# A minibinder against Csm2

The target was the CRISPR system Cms protein Csm2 from Thomasclavelia spiroformis.

Target sequence: MAKKEKEEITIVEQQLCKEYADPKELYLPNGKADDFAKKFSEISNRQLRKVLNNVKLALRLNRDSFEKARKQMFILVAMGAYDAGRNGDLAILYEFLKSMINENSIQTEEDIKTFDRLFTSIVAYHRIEGGKE

Starting binder: NYENLTEEEYDEYVEEYAEKFKKIFKKYGLTDEELLDFAMKLVEQASPALGDIIHAGLALFFAEYKKQ

Computed backbone of the complex, before any changes:
Amino acid sequence: MAKKEKEEITIVEQQLCKEYADPKELYLPNGKADDFAKKFSEISNRQLRKVLNNVKLALRLNRDSFEKARKQMFILVAMGAYDAGRNGDLAILYEFLKSMINENSIQTEEDIKTFDRLFTSIVAYHRIEGGKE
Amino acid sequence: NYENLTEEEYDEYVEEYAEKFKKIFKKYGLTDEELLDFAMKLVEQASPALGDIIHAGLALFFAEYKKQ
């Protein structure tokens, strides 16, 4: 009971491209992406891919302007809040989105690309670690 | 041209790059860090669209091959 109180995800207070500059943390086993994938064990692969698809949309919008892309990333956080309100299993995903996507973390195109790379790796590890379909 | 792929074509290229990394890893007996360094150099030479595919293939390789 008490053990399930919380799993805190640290709010990123600098640009994501600086916070996740080390590719070992993105790609290697037991790096940060792998660790996040473990936290999402109760979340379906489909729900995680929904997030990734919206990141890909943000990258496509960036061809028009960075401000459109950045706005899409903040919309993703709002979508996460809505989804978590309807399905408590998604609360940890919302906490992740809220922590990783903020005014400090997403300042340039490279920050959105970094999020994409991080989350792509999370999805890959989630699929292998037996996450729900 | 990697910029206008269907979702299926994108997934196929990602799988292809994951398999290429697996073959290179085995053939040359690379460490994890050596493969990672090689992949980052490939991304530096690639177009943005291809670089995105290479990154995804790398993630898939480490997740599938190293976690087994």
């Amino acid at each position: 009971m008490a053990k399930k109180e919380k799993e805190e995800i640290t709010i990123v207070e600098q640009q994501l491209c600086k916070e996740y500059a080390d590719p070992k943390e993105l790609y290697l086993p037991n790096g940060k992406a792998d660790d996040f994938a473990k936290k999402f064990s109760e979340i379906s692969n489909r729900q995680l891919r929904k997030v990734l698809n919206n990141v890909k949309l943000a990258l496509r919008l960036n061809r028009d302007s960075f401000e459109k892309a950045r706005k899409q990333m903040f919309i993703l956080v709002a979508m996460g809040a809505y989804d978590a309100g309807r399905n408590g299993d998604l609360a940890i995903l919302y906490e992740f989105l809220k922590s990783m996507i903020n005014e400090n973390s997403i300042q340039t195109e490279e920050d959105i690309k970094t999020f994409d790379r991080l989350f792509t790796s999370i999805v890959a590890y989630h699929r292998i670690e037996g996450g729900k379909e | 041209n990697y910029e206008n792929l269907t979702e299926e074509e994108y997934d196929e290229y990602v799988e292809e790059y994951a398999e290429k990394f697996k073959k290179i890893f085995k053939k040359y007996g690379l460490t994890d860090e050596e493969l990672l360094d090689f992949a980052m150099k490939l991304v530096e030479q690639a177009s943005p669209a291809l670089g995105d595919i290479i990154h995804a293939g790398l993630a898939l390789f480490f997740a599938e091959y190293k976690k087994q």

All structures and binding effects here are model predictions, and experiments might show something different.

## Helices 2 and 3 near target Y27

With binder mutations L36F and A63M, predicted affinity fell sharply from that of the starting design, which remained the current lead. L36 in helix 2 had rested against target P23, K24 and Y27, and A63 in helix 3 against target A124 and Y125. The candidate had no reliable docked structure, and either larger side chain may have crowded the interface.

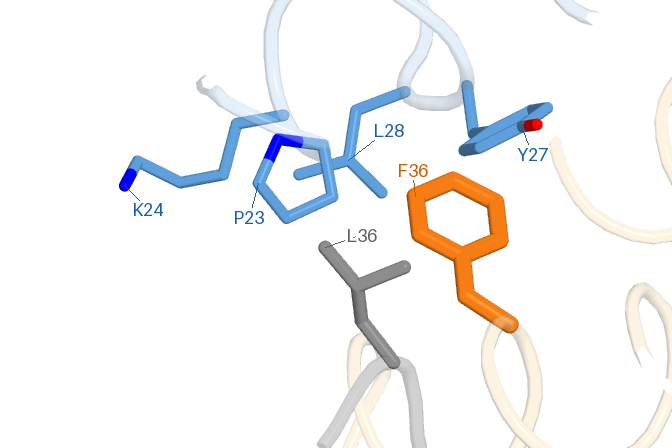
Binder L36F near target P23, K24, Y27 and L28, with the old side chain gray, the new one orange and target residues blue. Dashes in these pictures mark polar contacts in a single prediction; the text follows the consensus of the predictions, so the two can differ.

The F62R candidate was predicted to be severely impaired in binding and was dropped. Binder F62, in helix 3, had lain against target Y27 and L28. Arginine left the complex uncertain, probably because a charged group suits that nonpolar patch poorly.

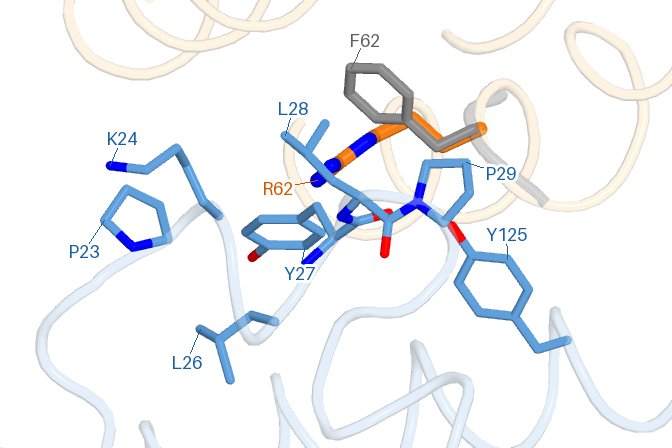
F62R overlaid on the lead's pose, near target Y27, L28, P29 and Y125.

When A59L was applied, the modelled interaction weakened greatly, so the lead stood. Binder A59, in helix 3, had touched target Y27 and S121. No dependable pose emerged, suggesting that leucine did not fit with the surrounding binder residues as they then were.

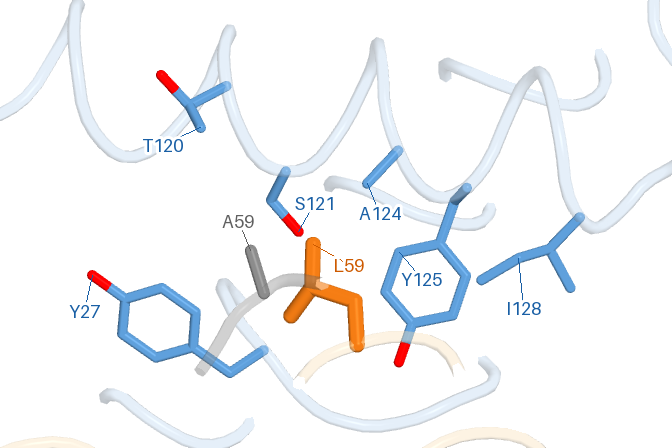
A59L among target Y27, T120, S121, A124 and Y125.

The next candidate, L36D with L58R, was judged strongly destabilizing for predicted binding and was discarded. Both binder leucines had touched target Y27, L58 from helix 3. Placing charges beside that ring may explain why the binder no longer docked convincingly, though neither mutation was tested alone.

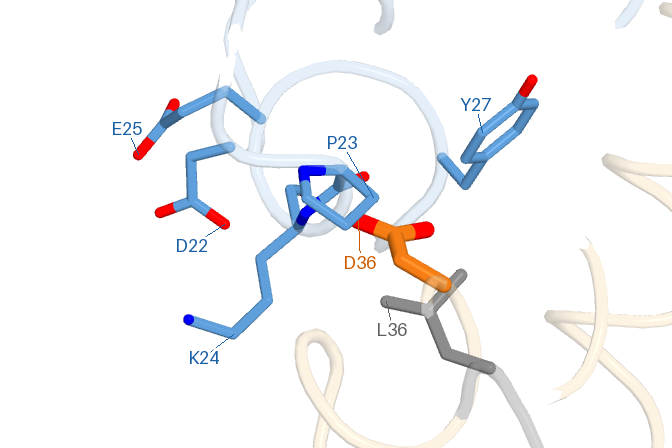
L36D overlaid on the lead's pose, near target P23, K24 and Y27.

With A63L, computed affinity dropped steeply, and the lead was retained. No trustworthy pose was found. Since leucine is nonpolar like alanine, the likely problem was its bulk against target A124 and Y125.

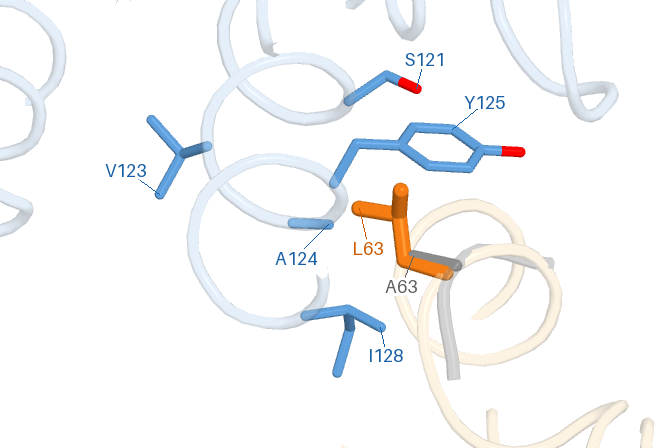
A63L overlaid on the lead's pose, near target A124, Y125 and I128.

## Along helix 3 and its flanks

Predicted binding was essentially unchanged in the L60E candidate, which was not adopted. Binder L60, in helix 3, only grazed target A124 and R127, and glutamate did likewise. It formed no salt bridge with the arginine, and the position seemed peripheral enough to tolerate a charge.

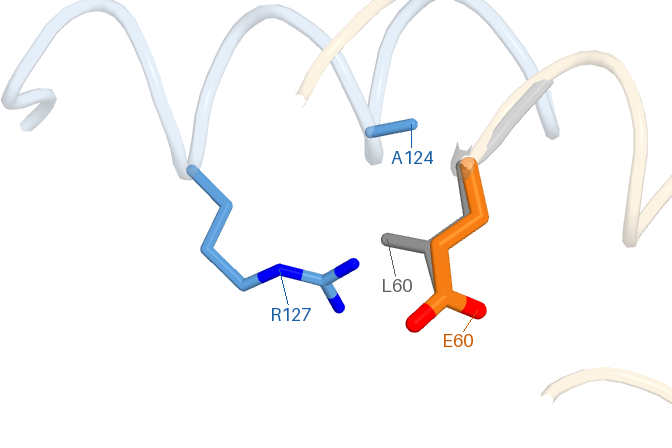
L60E beside target A124 and R127.

When F62L and E64M were applied, the modelled interaction weakened, and both were set aside. In helix 3, binder L62 still met target Y27 and L28, and M64 met target I128 as glutamate had. New contacts even appeared, including a salt bridge from binder D52 to target K56. The contacts did not explain the decline, although leucine may cover the patch less well than a flat ring.

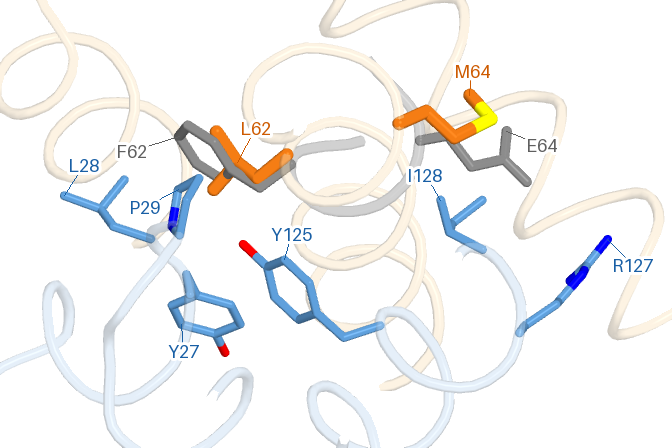
F62L and E64M near target Y27, L28 and I128.

Pairing L58Y with A63M was predicted to destabilize binding heavily, and the lead held. The binder could not be placed reliably, so the fate of its contacts with target Y27, A124 and Y125 was unclear. The result fitted a size limit at binder position 63, but the tyrosine could also have contributed.

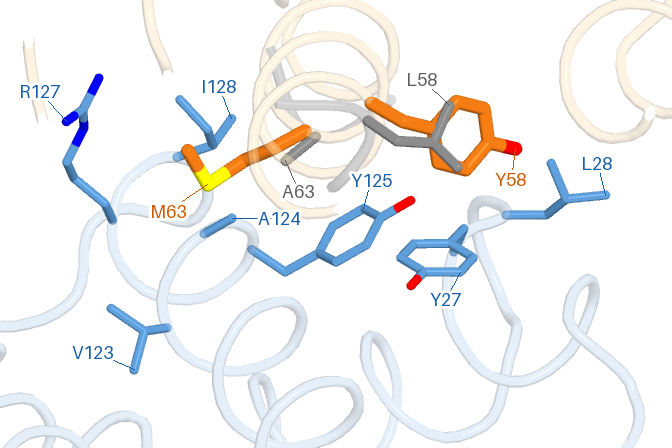
A63M and L58Y overlaid on the lead's pose, near target Y27, L28, A124 and Y125.

With Y10D and H55Y, expected affinity fell, and neither was kept. Binder Y10, in helix 1, had only brushed target K56, and aspartate made no lasting contact. Binder H55, in helix 3, had touched and hydrogen-bonded to target Y27 and R117, whereas tyrosine merely leaned on Y27. Binder A59 and F62 also lost touch with Y27. These losses perhaps outweighed the gains, which included a salt bridge from binder E15 to target R127.

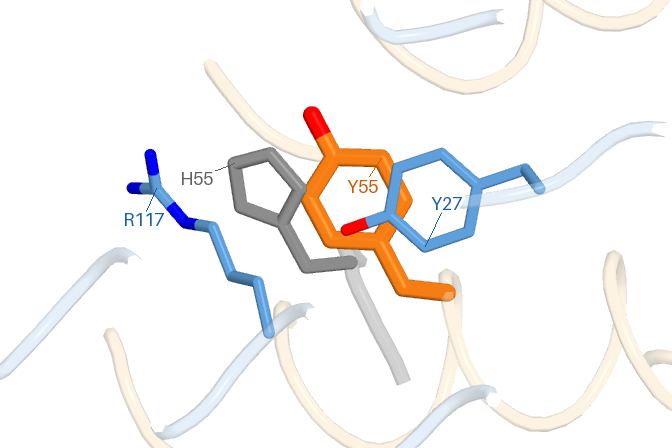
H55Y beside target Y27 and R117.

The L36E and L58F candidate was impaired in predicted binding and went no further. Binder E36 still reached target P23 and Y27 but lost K24, while F58 met Y27 as leucine had. Salt bridges to target K56 and R127 appeared elsewhere, yet evidently did not offset what may have been poorer nonpolar packing around Y27.

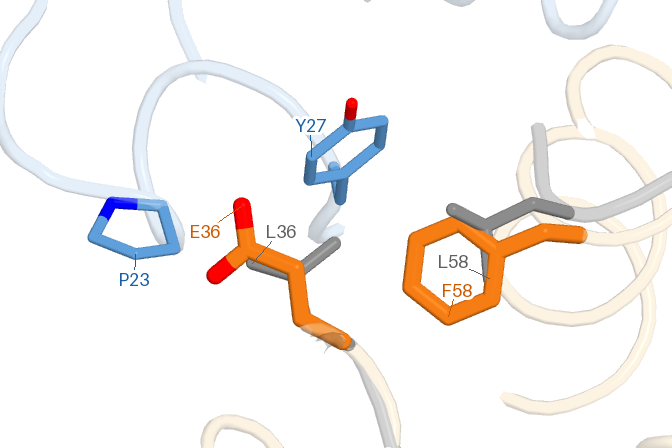
L36E and L58F near target P23 and Y27, with the old binder overlaid on the new pose.

## The interface rim and the end of helix 3

When Y17F and D32L were applied, the modelled interaction strengthened, and this candidate became the current lead. Binder position 17, in helix 1, had no stable target contact before or after. In helix 2, binder D32 had skimmed target L28, and leucine lightly reached both L28 and P29. Binder A63 also gained target I128. Removing a charge beside a nonpolar loop plausibly helped, but an indirect effect of F17 could not be excluded.

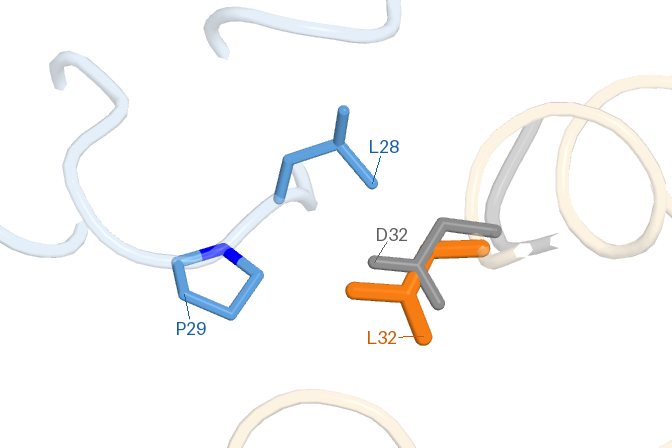
D32L beside target L28 and P29.

The combination of E3L and F62N was computed to be highly destabilizing for binding and was rejected. Binder E3, in a loop, had made only glancing contact with target R63, whereas F62 had sat firmly against target Y27 and L28. That made the small, polar asparagine the likelier, though unproven, reason that no credible pose remained.

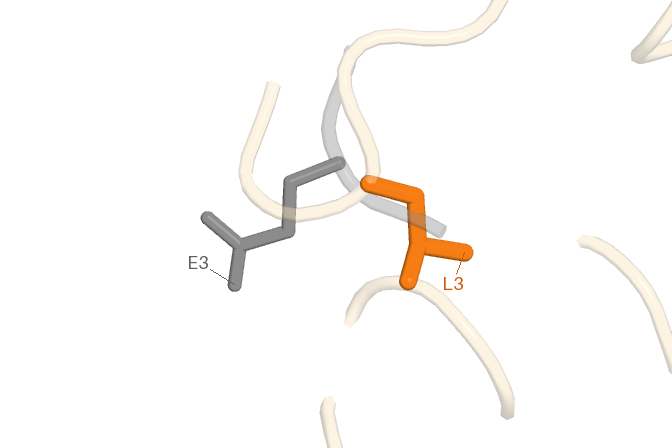
E3L overlaid on the lead's pose, with no target residue close enough to be drawn.

With L32I and A63H, predicted affinity plunged, leaving the lead in place. Binder L32 had only skirted target L28 and P29, while A63 had nestled against target A124, Y125 and I128. Docking again became uncertain, consistent with too much bulk at position 63, although isoleucine's part was not separated.

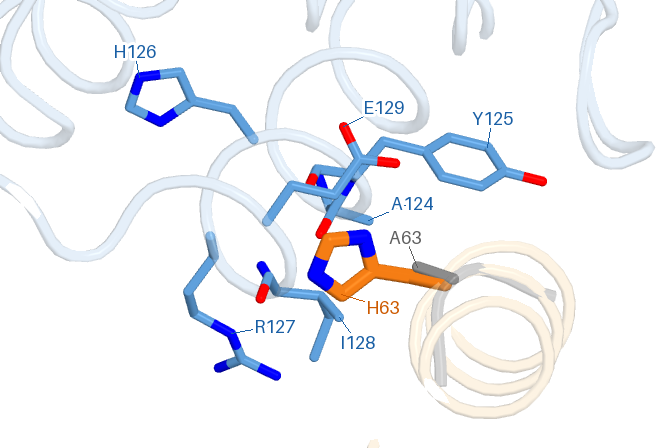
A63H overlaid on the lead's pose, near target A124, Y125 and I128.

## The face between target Y27 and R127

Predicted binding improved in the H55L and A59L candidate, which became the current lead. Binder L55 gave up histidine's hydrogen bonds but stayed against target Y27 and R117. L59 kept target Y27 and S121 and traded T120 for Y125. Salt bridges formed from binder E3 to target R63 and from binder D11 to target R127, while binder L58, A63 and K66 lost target Y27, A124 and P29, respectively.

A59L alone had been very unfavorable in the starting design, so its effect apparently depended on context. L55 may have let the helix settle differently, though the inherited F17 and L32 could also have mattered.

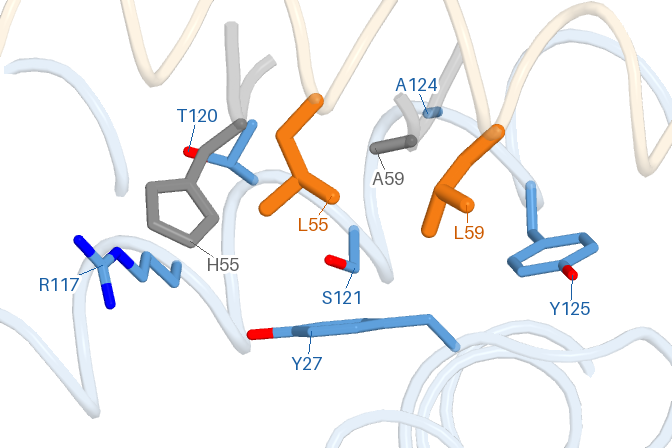
A59L and H55L near target Y27, R117, S121 and Y125.

When L59M was applied, the interaction was expected to strengthen, and the candidate took over as the current lead. Binder M59 retained target Y27, S121 and Y125 and added A124. Being unbranched and flexible, methionine probably followed this surface better than leucine. Elsewhere, binder E44 formed a salt bridge with target R117 and binder K66 regained target P29, while binder D37 lost its salt bridge to target K24.

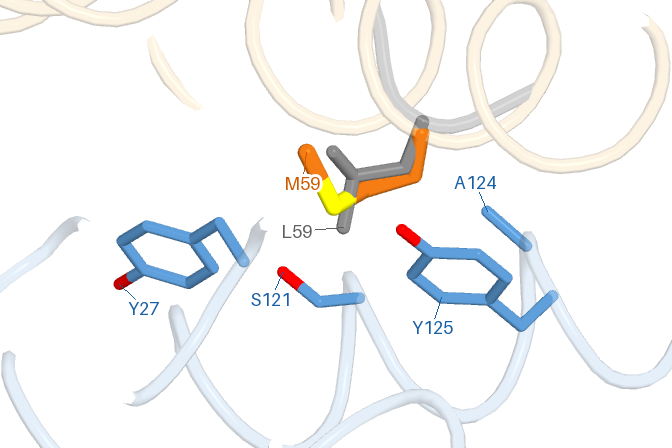
L59M among target Y27, S121, A124 and Y125.

The candidate carrying E15R and F62Y was destabilizing for modelled binding and was not retained. Binder E15, in helix 1, had formed a salt bridge with target R127, whereas arginine, sharing R127's charge, made no persistent contact. Binder Y62 preserved phenylalanine's contacts with target Y27, L28, P29 and Y125, though binder E64 lost target I128. The charge reversal seemed the likelier cause, but the added hydroxyl was not tested alone.

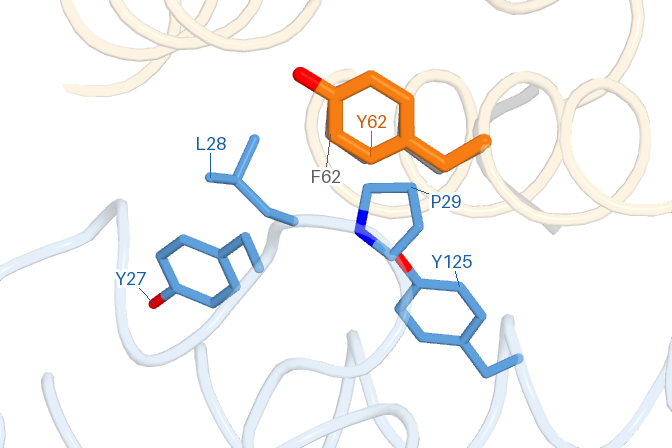
F62Y among target Y27, L28, P29 and Y125.

With F62G, predicted affinity fell drastically, and the lead was kept. The binder's ring had spanned target Y27, L28, P29 and Y125, while glycine scarcely reached P29. Binder E15 also lost its salt bridge to target R127. New contacts with target R117 and T120 apparently could not make up for the vacated patch, and glycine may also have loosened helix 3.

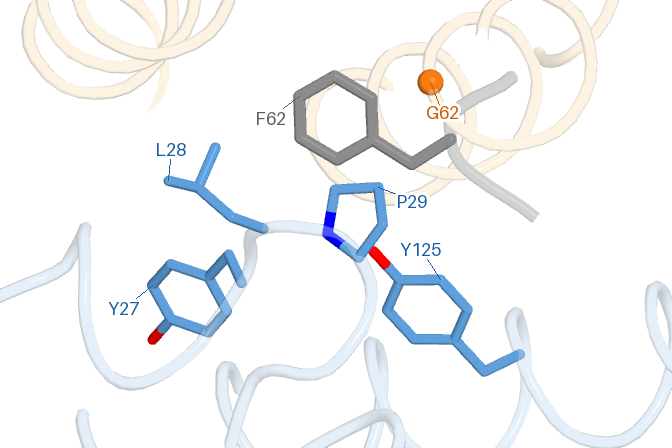
F62G near target Y27, L28, P29 and Y125.

## The whole interface

The best design overall came from the L59M candidate. It carried Y17F, D32L, H55L and A59M relative to the start and was predicted to bind far better, with a confidently modelled interface.

Final binder: NYENLTEEEYDEYVEEFAEKFKKIFKKYGLTLEELLDFAMKLVEQASPALGDIILAGLMLFFAEYKKQ

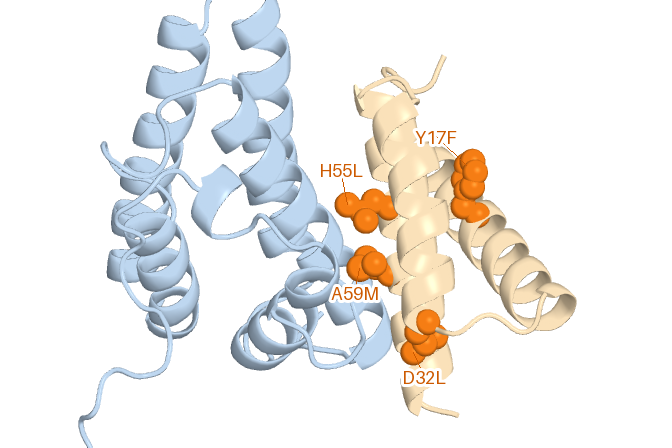
The final complex, with the target pale blue, the binder pale orange and side chains that differ from the start as orange spheres.

The predictions favored nonpolar coverage of target Y27, L28, P29 and Y125. Binder position 62 did best with phenylalanine, position 59 with methionine alongside leucine at 55, and position 63 with a small alanine. Leucines at binder positions 32, 36 and 58 were also preferred, although they were varied only in paired mutations. Around this core, acidic binder residues met basic target residues: E3 with R63, D11 with R49 and R127, E15 with R127, E44 with R117, and D52 with K56.

The models argued against bulk at binder position 63, against charge or loss of the ring at 62, and against enlarging 59 without regard to its neighbors. More tentatively, they disfavored charges at 36 and 58 and a positive residue at 15. Added salt bridges did not by themselves ensure better predicted binding when the residues around target Y27 were altered.